Side-chain swaps in a nanobody against a DUF2922 protein

The target is the DUF2922 domain-containing protein from Lactobacillus equicursoris.

Target sequence: MTTTTTELQLTFKSSAGKKKNLNFTSALPNLTADQVKAAASAIAGEKLFVKEGEILYDAPLSAKYIERNVTTVFDDSNH

Starting nanobody, numbered sequentially along the chain: QVQLVESGGGPVEAGGSLRLSCAASGRTDSIFSMAWFRQAPGKEREFLSVLIWDVGLASIADSVKGRFTMSRDPAKITVYLQMNGLKPEDTAVYYCAAGLRERGGSFTSPSRYDDWGQGTQVTVSS

Co-folded model of the target and the binder:
Amino acid sequence: MTTTTTELQLTFKSSAGKKKNLNFTSALPNLTADQVKAAASAIAGEKLFVKEGEILYDAPLSAKYIERNVTTVFDDSNH
Amino acid sequence: QVQLVESGGGPVEAGGSLRLSCAASGRTDSIFSMAWFRQAPGKEREFLSVLIWDVGLASIADSVKGRFTMSRDPAKITVYLQMNGLKPEDTAVYYCAAGLRERGGSFTSPSRYDDWGQGTQVTVSS
């Protein structure tokens, strides 16, 4: 039995220089690079997420779709 | 051009909840953002929330954070505003708006948005 999940992950540099990720399980599939860049730039431009003076998603760095495939080989946890 | 139809408004007692809907039709493939605004009598239009369509990320204005949430259904091309803990101060006409990618400006500004619904009345009694 195999389960598959897909999410879009955006990576930003915070205003303190740290890498921060945003993950979207409900993002539209098959977005083009231009569409993803526009969304990431909008998030960064609005400075929507500030924690203790730090802008968490300040500069977009990268984006990727992450697909996870989980195949259960056995599961005896429920006897 | 995008046509927007709000629904779900009406009278509600203080402390109650309402869920507003805004269904989009027409050239909906051009939508970049969707937003909720409200306007009380004698006041300027107030920004409540914006959702970035492609990723589904919503941002909520501080004045209603914790009480209001915004979401979308991409299959129905519809956004929602869930309003909890309603107060008489929330009485207003609520508007849905849609913006194009290439339109500049702050998401909190009405001028950022290209198409507007006719609005739905929310009246909160004490």

All structures and outcomes here are computed predictions, judged at the binding interface, rather than measurements.

In the first trial, our calculations indicate that F32Y/I52H strongly disfavors complex formation. The binder's Phe32 in CDR1 and Ile52 in CDR2 rest on a helical patch made of the target's Ala38, Ala39 and Ala42. Tyr32 hydrogen bonds to the backbone of Ala38 and His52 to the target's Glu46, but both give up Ala39. The new bonds probably cannot repay the lost cover over these small nonpolar side chains. The starting design remains the template, the best so far.

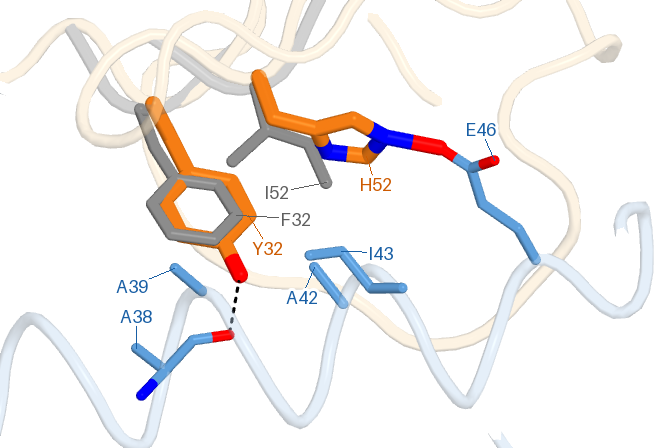
F32Y/I52H beside target Ala38, Ala39, Ala42 and Glu46, with old side chains gray, new ones orange and target residues blue. These views use one predicted model apiece and draw its polar contacts as dashes; the description keeps to bonds found in a majority of the models.

Summary for the next trial, F32Y/D54T: a large predicted setback. In the template, Asp54 of CDR2 lies against the target's Leu31 and makes a backbone hydrogen bond with its Leu28. The variant cannot be placed reliably on the target, so we cannot say what becomes of those contacts.

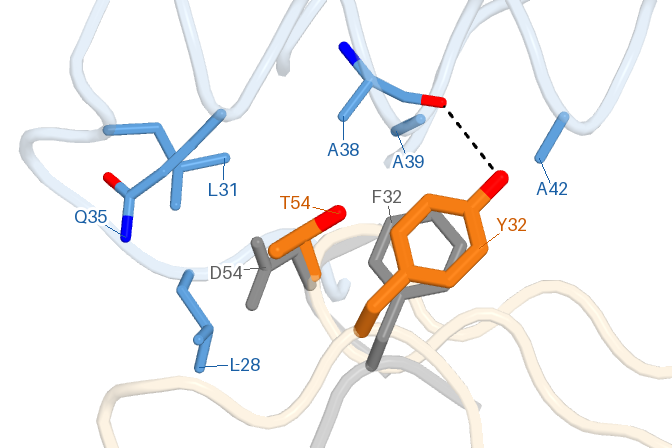
F32Y/D54T with target Leu28, Leu31, Ala38, Ala39 and Ala42.

Following I52M/D54F/S59L, all in CDR2, the complex is predicted to be more stable. Met52 keeps the target's Ala39 and Ala42 and reaches Ile43. Phe54 preserves the backbone bond to target Leu28 and lies across Leu31 and Gln35, while Leu59 takes over the serine's contact with target Leu48. A few contacts go, including the backbone bond from the binder's Phe107 to target Glu46. Greasier side chains plausibly suit this largely nonpolar surface, though no single swap can take the credit. This becomes the template.

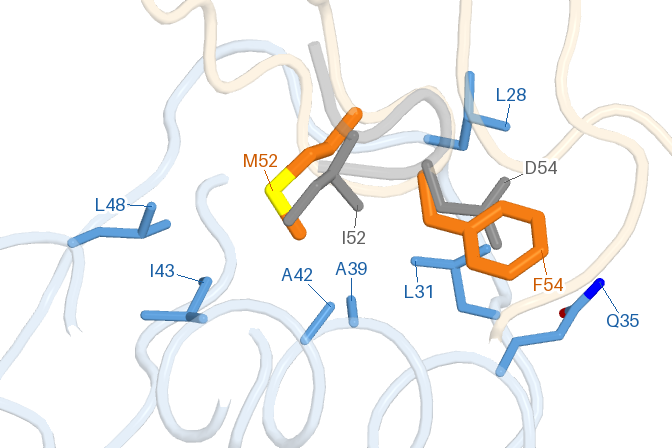
D54F and I52M with target Leu28, Leu31, Gln35, Ala39, Ala42 and Ile43.

Our calculations indicate that V55W/G105N/S106K strongly disfavors binding. Val55 of CDR2 sits against the target's Phe24, while Gly105 and Ser106 of CDR3 only graze its Glu46. Tryptophan may be too bulky for the valine's place, but with no trustworthy pose for the variant, that is a guess.

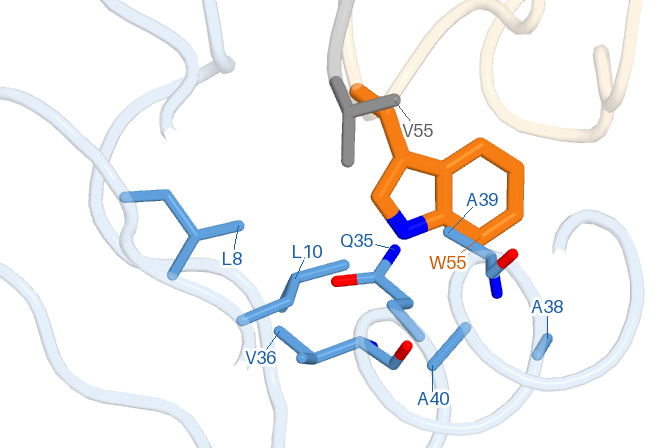
V55W, superposed on the template's pose, with target Leu8, Leu10, Val36 and Ala39.

Summary for F54S/V55A: a large computed setback. These swaps trim the side chains that cover the target's Leu31, Gln35 and Phe24. Again the pose is uncertain, but the loop may simply have too little nonpolar surface left to seat itself.

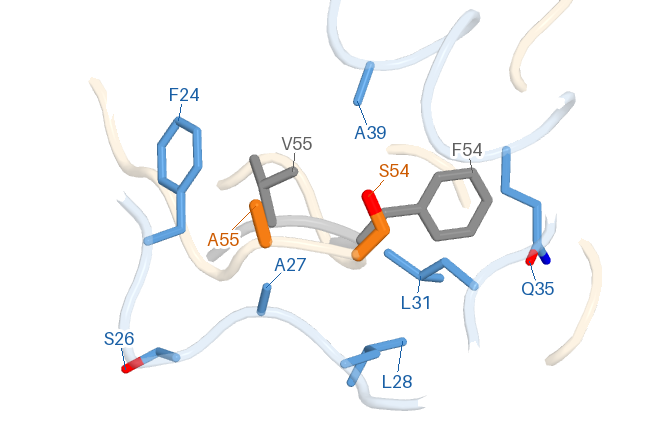
F54S/V55A, superposed on the template's pose, with target Phe24, Leu28, Leu31 and Gln35.

Following F32Y/L57Y/R112Y, the modelled complex is less stable. Of the target's three alanines, Tyr32 holds only Ala38. Tyr57 in CDR2 keeps the leucine's contact with target Phe24 but trades Ile43 for Phe49. In CDR3, Tyr112 finds no lasting partner where Arg112 formed a salt bridge with target Glu46. Both packing and charge pairing suffer, and either could account for the decline.

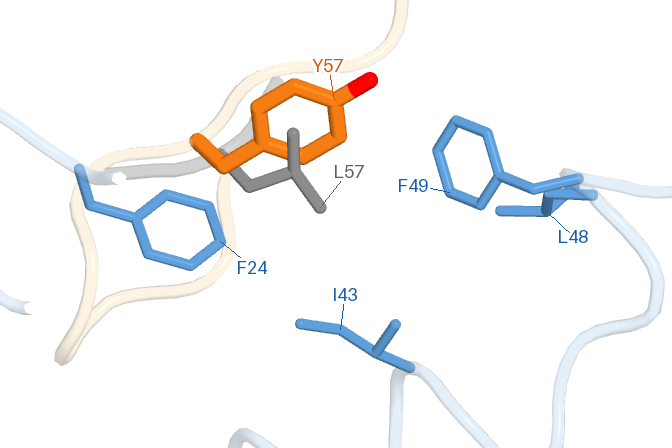
L57Y with target Phe24, Ile43, Leu48 and Phe49.

Our calculations indicate that F54D/S106L weighs heavily against complex formation. Leu106 now packs against the target's Glu46, but the binder shifts. Asp54 only brushes target Leu28, Leu31 and Gln35, the backbone bond to Leu28 passes to the binder's Val55, and Phe32 leaves the alanine patch. Since the starting design held its pose with Asp54, the aspartate alone need not be the cause.

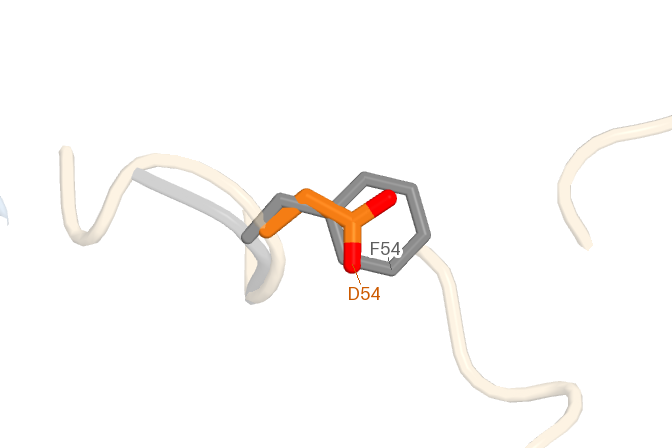
F54D, with the template superposed on the variant's pose and no target residue near enough to draw.

Summary for F32L/L59Y: a predicted setback. Tyr59 still meets the target's Leu48, but Leu32 hardly reaches Ala38 and misses Ala39 and Ala42. Being hydrophobic is apparently not enough here; the broad phenyl ring seems better shaped to span the alanines.

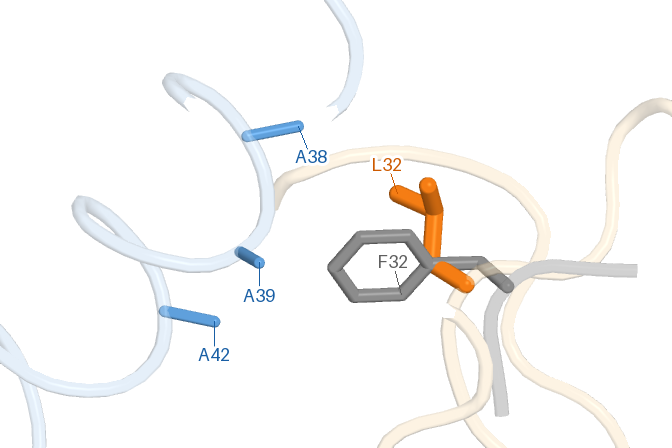
F32L with target Ala38, Ala39 and Ala42.

Following F54I/F107H/R112Y, the complex is predicted to be much less stable. Ile54 keeps the phenylalanine's contacts and adds packing on target Leu28 and Ala39. In CDR3, His107 hydrogen bonds to target Glu46 but lacks the contact Phe107 made with Ala42, and Tyr112 again forfeits the salt bridge. With position 54 still well packed, I suspect the CDR3 swaps.

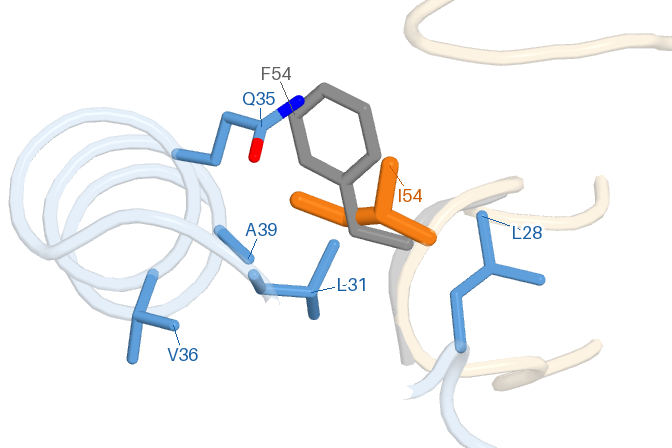
F54I with target Leu28, Leu31, Gln35 and Ala39.

Our calculations indicate that F54L/E102I disfavors binding. Leu54 has the same target partners as Phe54, and Ile102 in CDR3 touches target Ala38 just as the glutamate did. The only visible loss is between the binder's Phe107 and target Ala42, so the contacts explain little.

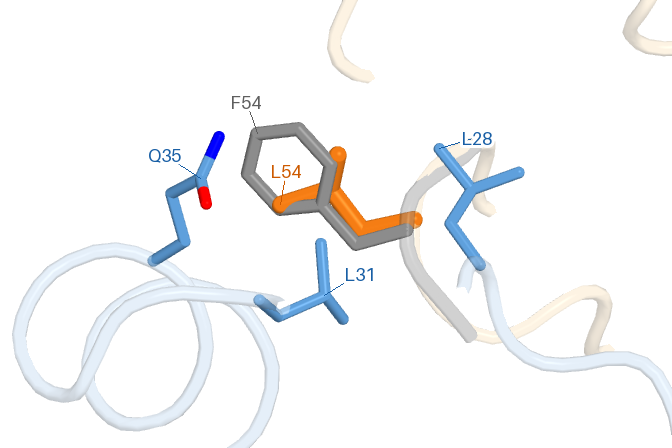
F54L with target Leu28, Leu31 and Gln35.

Summary for E102G/F107R: a predicted improvement. Gly102 lets go of the target's Ala38. Arg107 gives up Ala42 but lies along target Glu46 and forms a salt bridge to it, joining Arg112. The binder's Arg101 also pairs with target Asp34, Phe54 takes over Ala39 from Met52, and Leu59 reaches Glu46. Removing a negative charge and adding a positive one should suit a helix with acidic residues at both ends, although the two swaps are not tested separately. Both are carried into the new template.

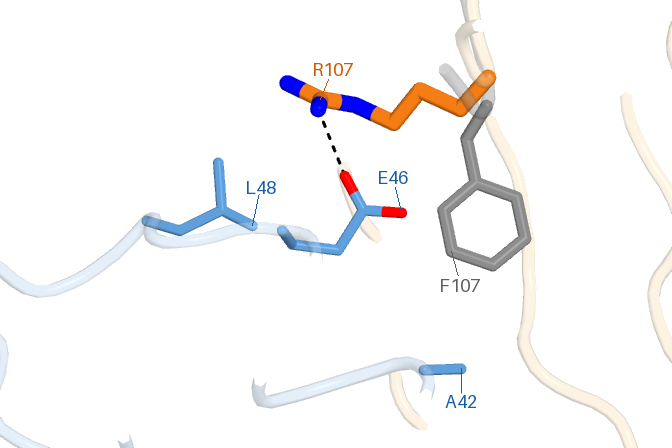
F107R with target Ala42, Glu46 and Leu48.

Following F54L/L57E/L59Q, the computed complex is far less stable. Leu54 falls short of the target's Ala39, Glu57 keeps Phe24 but loses Ile43, and Gln59 disengages from Glu46 and Leu48. The bridge from the binder's Arg101 to target Asp34 also goes. A carboxylate beside Phe24 is probably costly, since it must shed water with no positive partner to compensate.

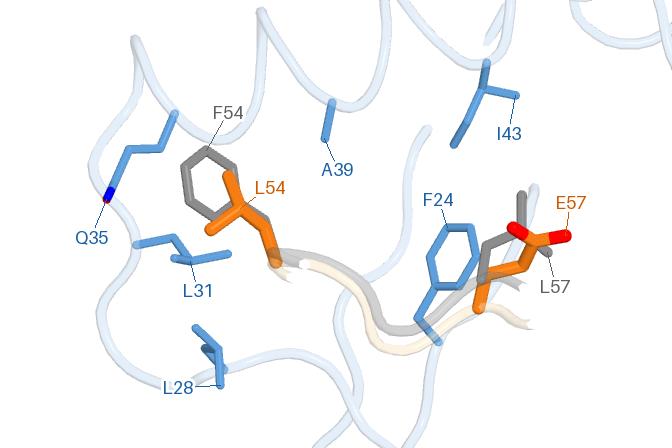
F54L and L57E with target Phe24, Leu31, Gln35, Ala39 and Ile43.

Our calculations indicate that F54H/L57A/L59M strongly disfavors the complex. His54 keeps the backbone bond to target Leu28 and the contact with Leu31, but not Gln35 or Ala39. Met59 holds target Leu48 without Glu46. Ala57 still touches target Phe24, but neither it nor Met52 reaches Ile43, which suggests an underfilled interface.

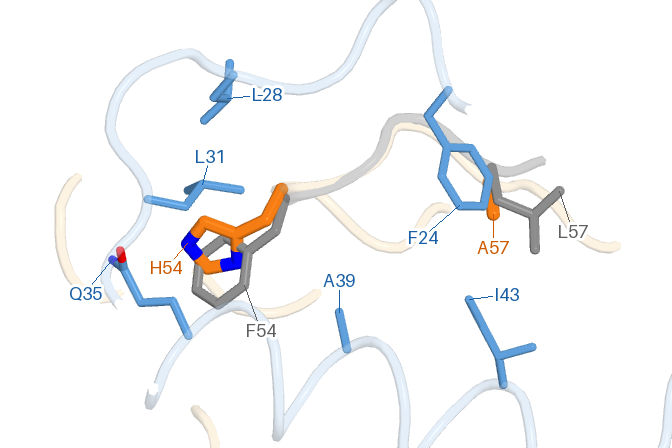
F54H and L57A with target Phe24, Leu28, Leu31, Gln35 and Ile43.

Summary for F32I/F54H/L57I: a large predicted setback. The binder moves, leaving Ile32 off the target's alanines and His54 only skimming Leu28, Leu31 and Gln35. Ile57 retains target Phe24 but not Ile43. Histidine at 54 kept its backbone bond in the previous trial, so the shift may owe more to the isoleucines or to the combination.

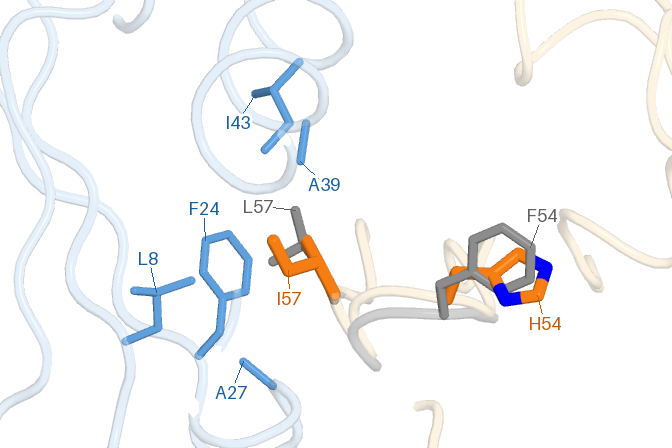
F54H and L57I, with the template superposed on the variant's pose, near target Phe24, Ala27, Ala39 and Ile43.

Following L57Q/L59I, the modelled complex is much less stable. Gln57 touches the target's Phe24 but loses Ile43, and Ile59 keeps Leu48 but loses Glu46. Farther off, the binder's Arg101 releases target Asp34 and Ala38. A polar amide is likely a poor substitute for a leucine that links two hydrophobic residues.

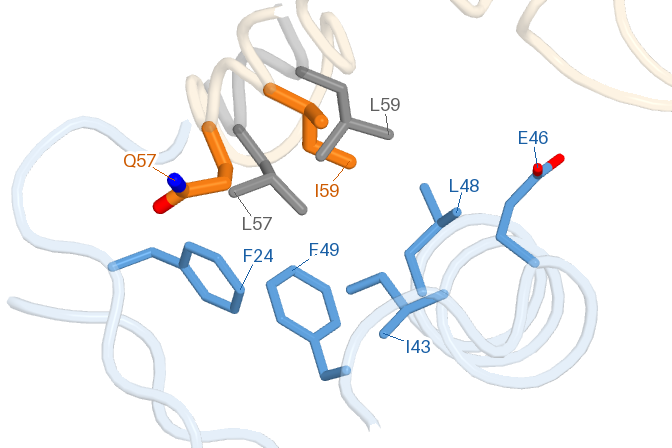
L57Q/L59I with target Phe24, Ile43, Glu46 and Leu48.

Our calculations indicate that V55I/L59P/R107G is strongly unfavorable for binding. Ile55 extends the valine's contact with target Phe24 to Ala39 and Ile43. However, Pro59 keeps only target Leu48, Gly107 cannot bridge to Glu46, and the binder's Arg101 loses Asp34. The missing salt bridges, and perhaps the proline's constraint on the backbone, seem to outweigh any extra packing.

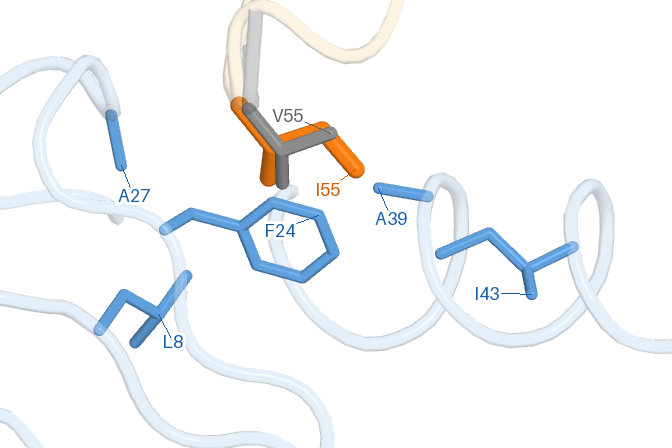
V55I with target Phe24, Ala39 and Ile43.

Summary for V55M/R112K: a large computed setback. Met55 reaches beyond the target's Phe24 to Leu8, Leu10, Val36 and Ala39, while the binder's Met52 loses Ile43 and Leu59 loses Glu46. Lys112 keeps the arginine's charge but not its bridge to target Glu46, and the Arg101 bridge to Asp34 is lost too. The methionine may displace its neighbors, or lysine may lack the reach and geometry of arginine.

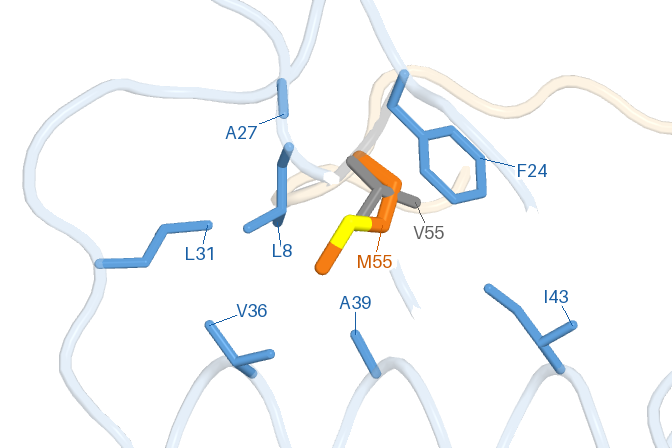
V55M with target Leu8, Phe24, Val36, Ala39 and Ile43.

Following L57R/R101F, the complex is predicted to be far less stable. Arg57 lies against the target's Phe24 and Phe49 instead of Phe24 and Ile43, with no acidic partner. Phe101 keeps target Ala38 but cannot pair with Asp34. In effect, a positive charge moves from a place where the target answers it to one where it does not, a likely reason for the drop.

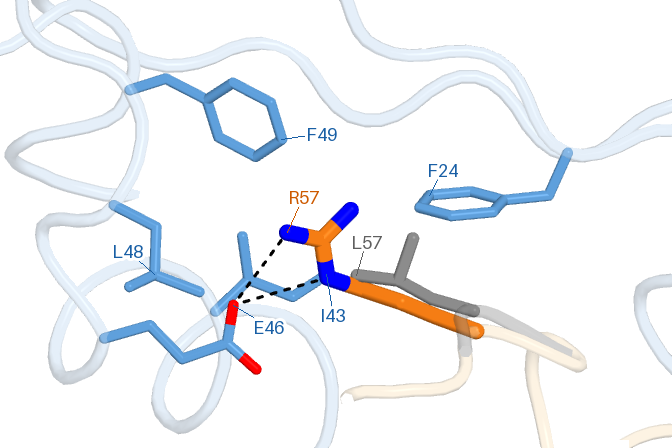
L57R with target Phe24, Ile43, Glu46 and Phe49.

The best design overall carries I52M/D54F/S59L and E102G/F107R. It is predicted to bind far better than the starting nanobody, with a confidently modelled interface.

Final sequence: QVQLVESGGGPVEAGGSLRLSCAASGRTDSIFSMAWFRQAPGKEREFLSVLMWFVGLALIADSVKGRFTMSRDPAKITVYLQMNGLKPEDTAVYYCAAGLRGRGGSRTSPSRYDDWGQGTQVTVSS

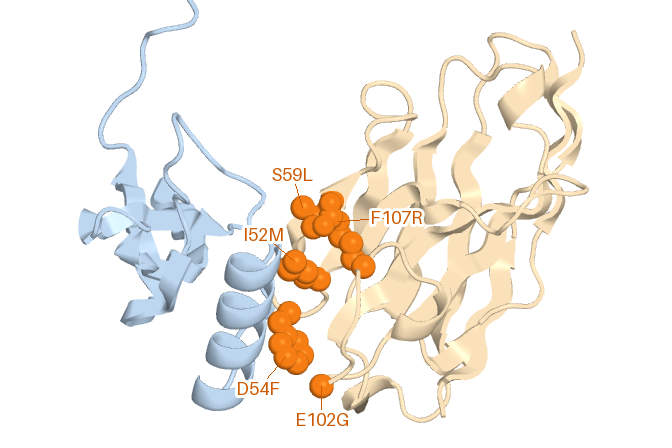
The whole final complex, with the target pale blue, the binder pale orange and side chains that differ from the start as orange spheres.

For this target, the predictions favor a hydrophobic center flanked by arginines. Phe32 of the binder spans the target's Ala38, Ala39 and Ala42. In CDR2, Met52 meets target Ile43, Phe54 covers Leu31, Gln35 and Ala39 while its backbone bonds to Leu28, and Val55 rests on Phe24. Leu57 links target Phe24 to Ile43, a contact every replacement loses, and Leu59 covers Leu48 and Glu46. In CDR3, Arg101 pairs with target Asp34, and Arg107 and Arg112 with Glu46, while position 102 needs no side-chain contact. The framework's Arg72 and Pro74, never varied, hold the target's Ser26 backbone and Leu28.

The predictions argue against polar, charged or undersized side chains in the nonpolar center, against tyrosine or aliphatic substitutes for Phe32, and against giving up the arginines, even for lysine at 112. Because the swaps come in groups, these are trends rather than verdicts on single residues. Extra hydrogen bonds or deeper packing at position 55 are not favored when the surrounding contacts are lost in exchange.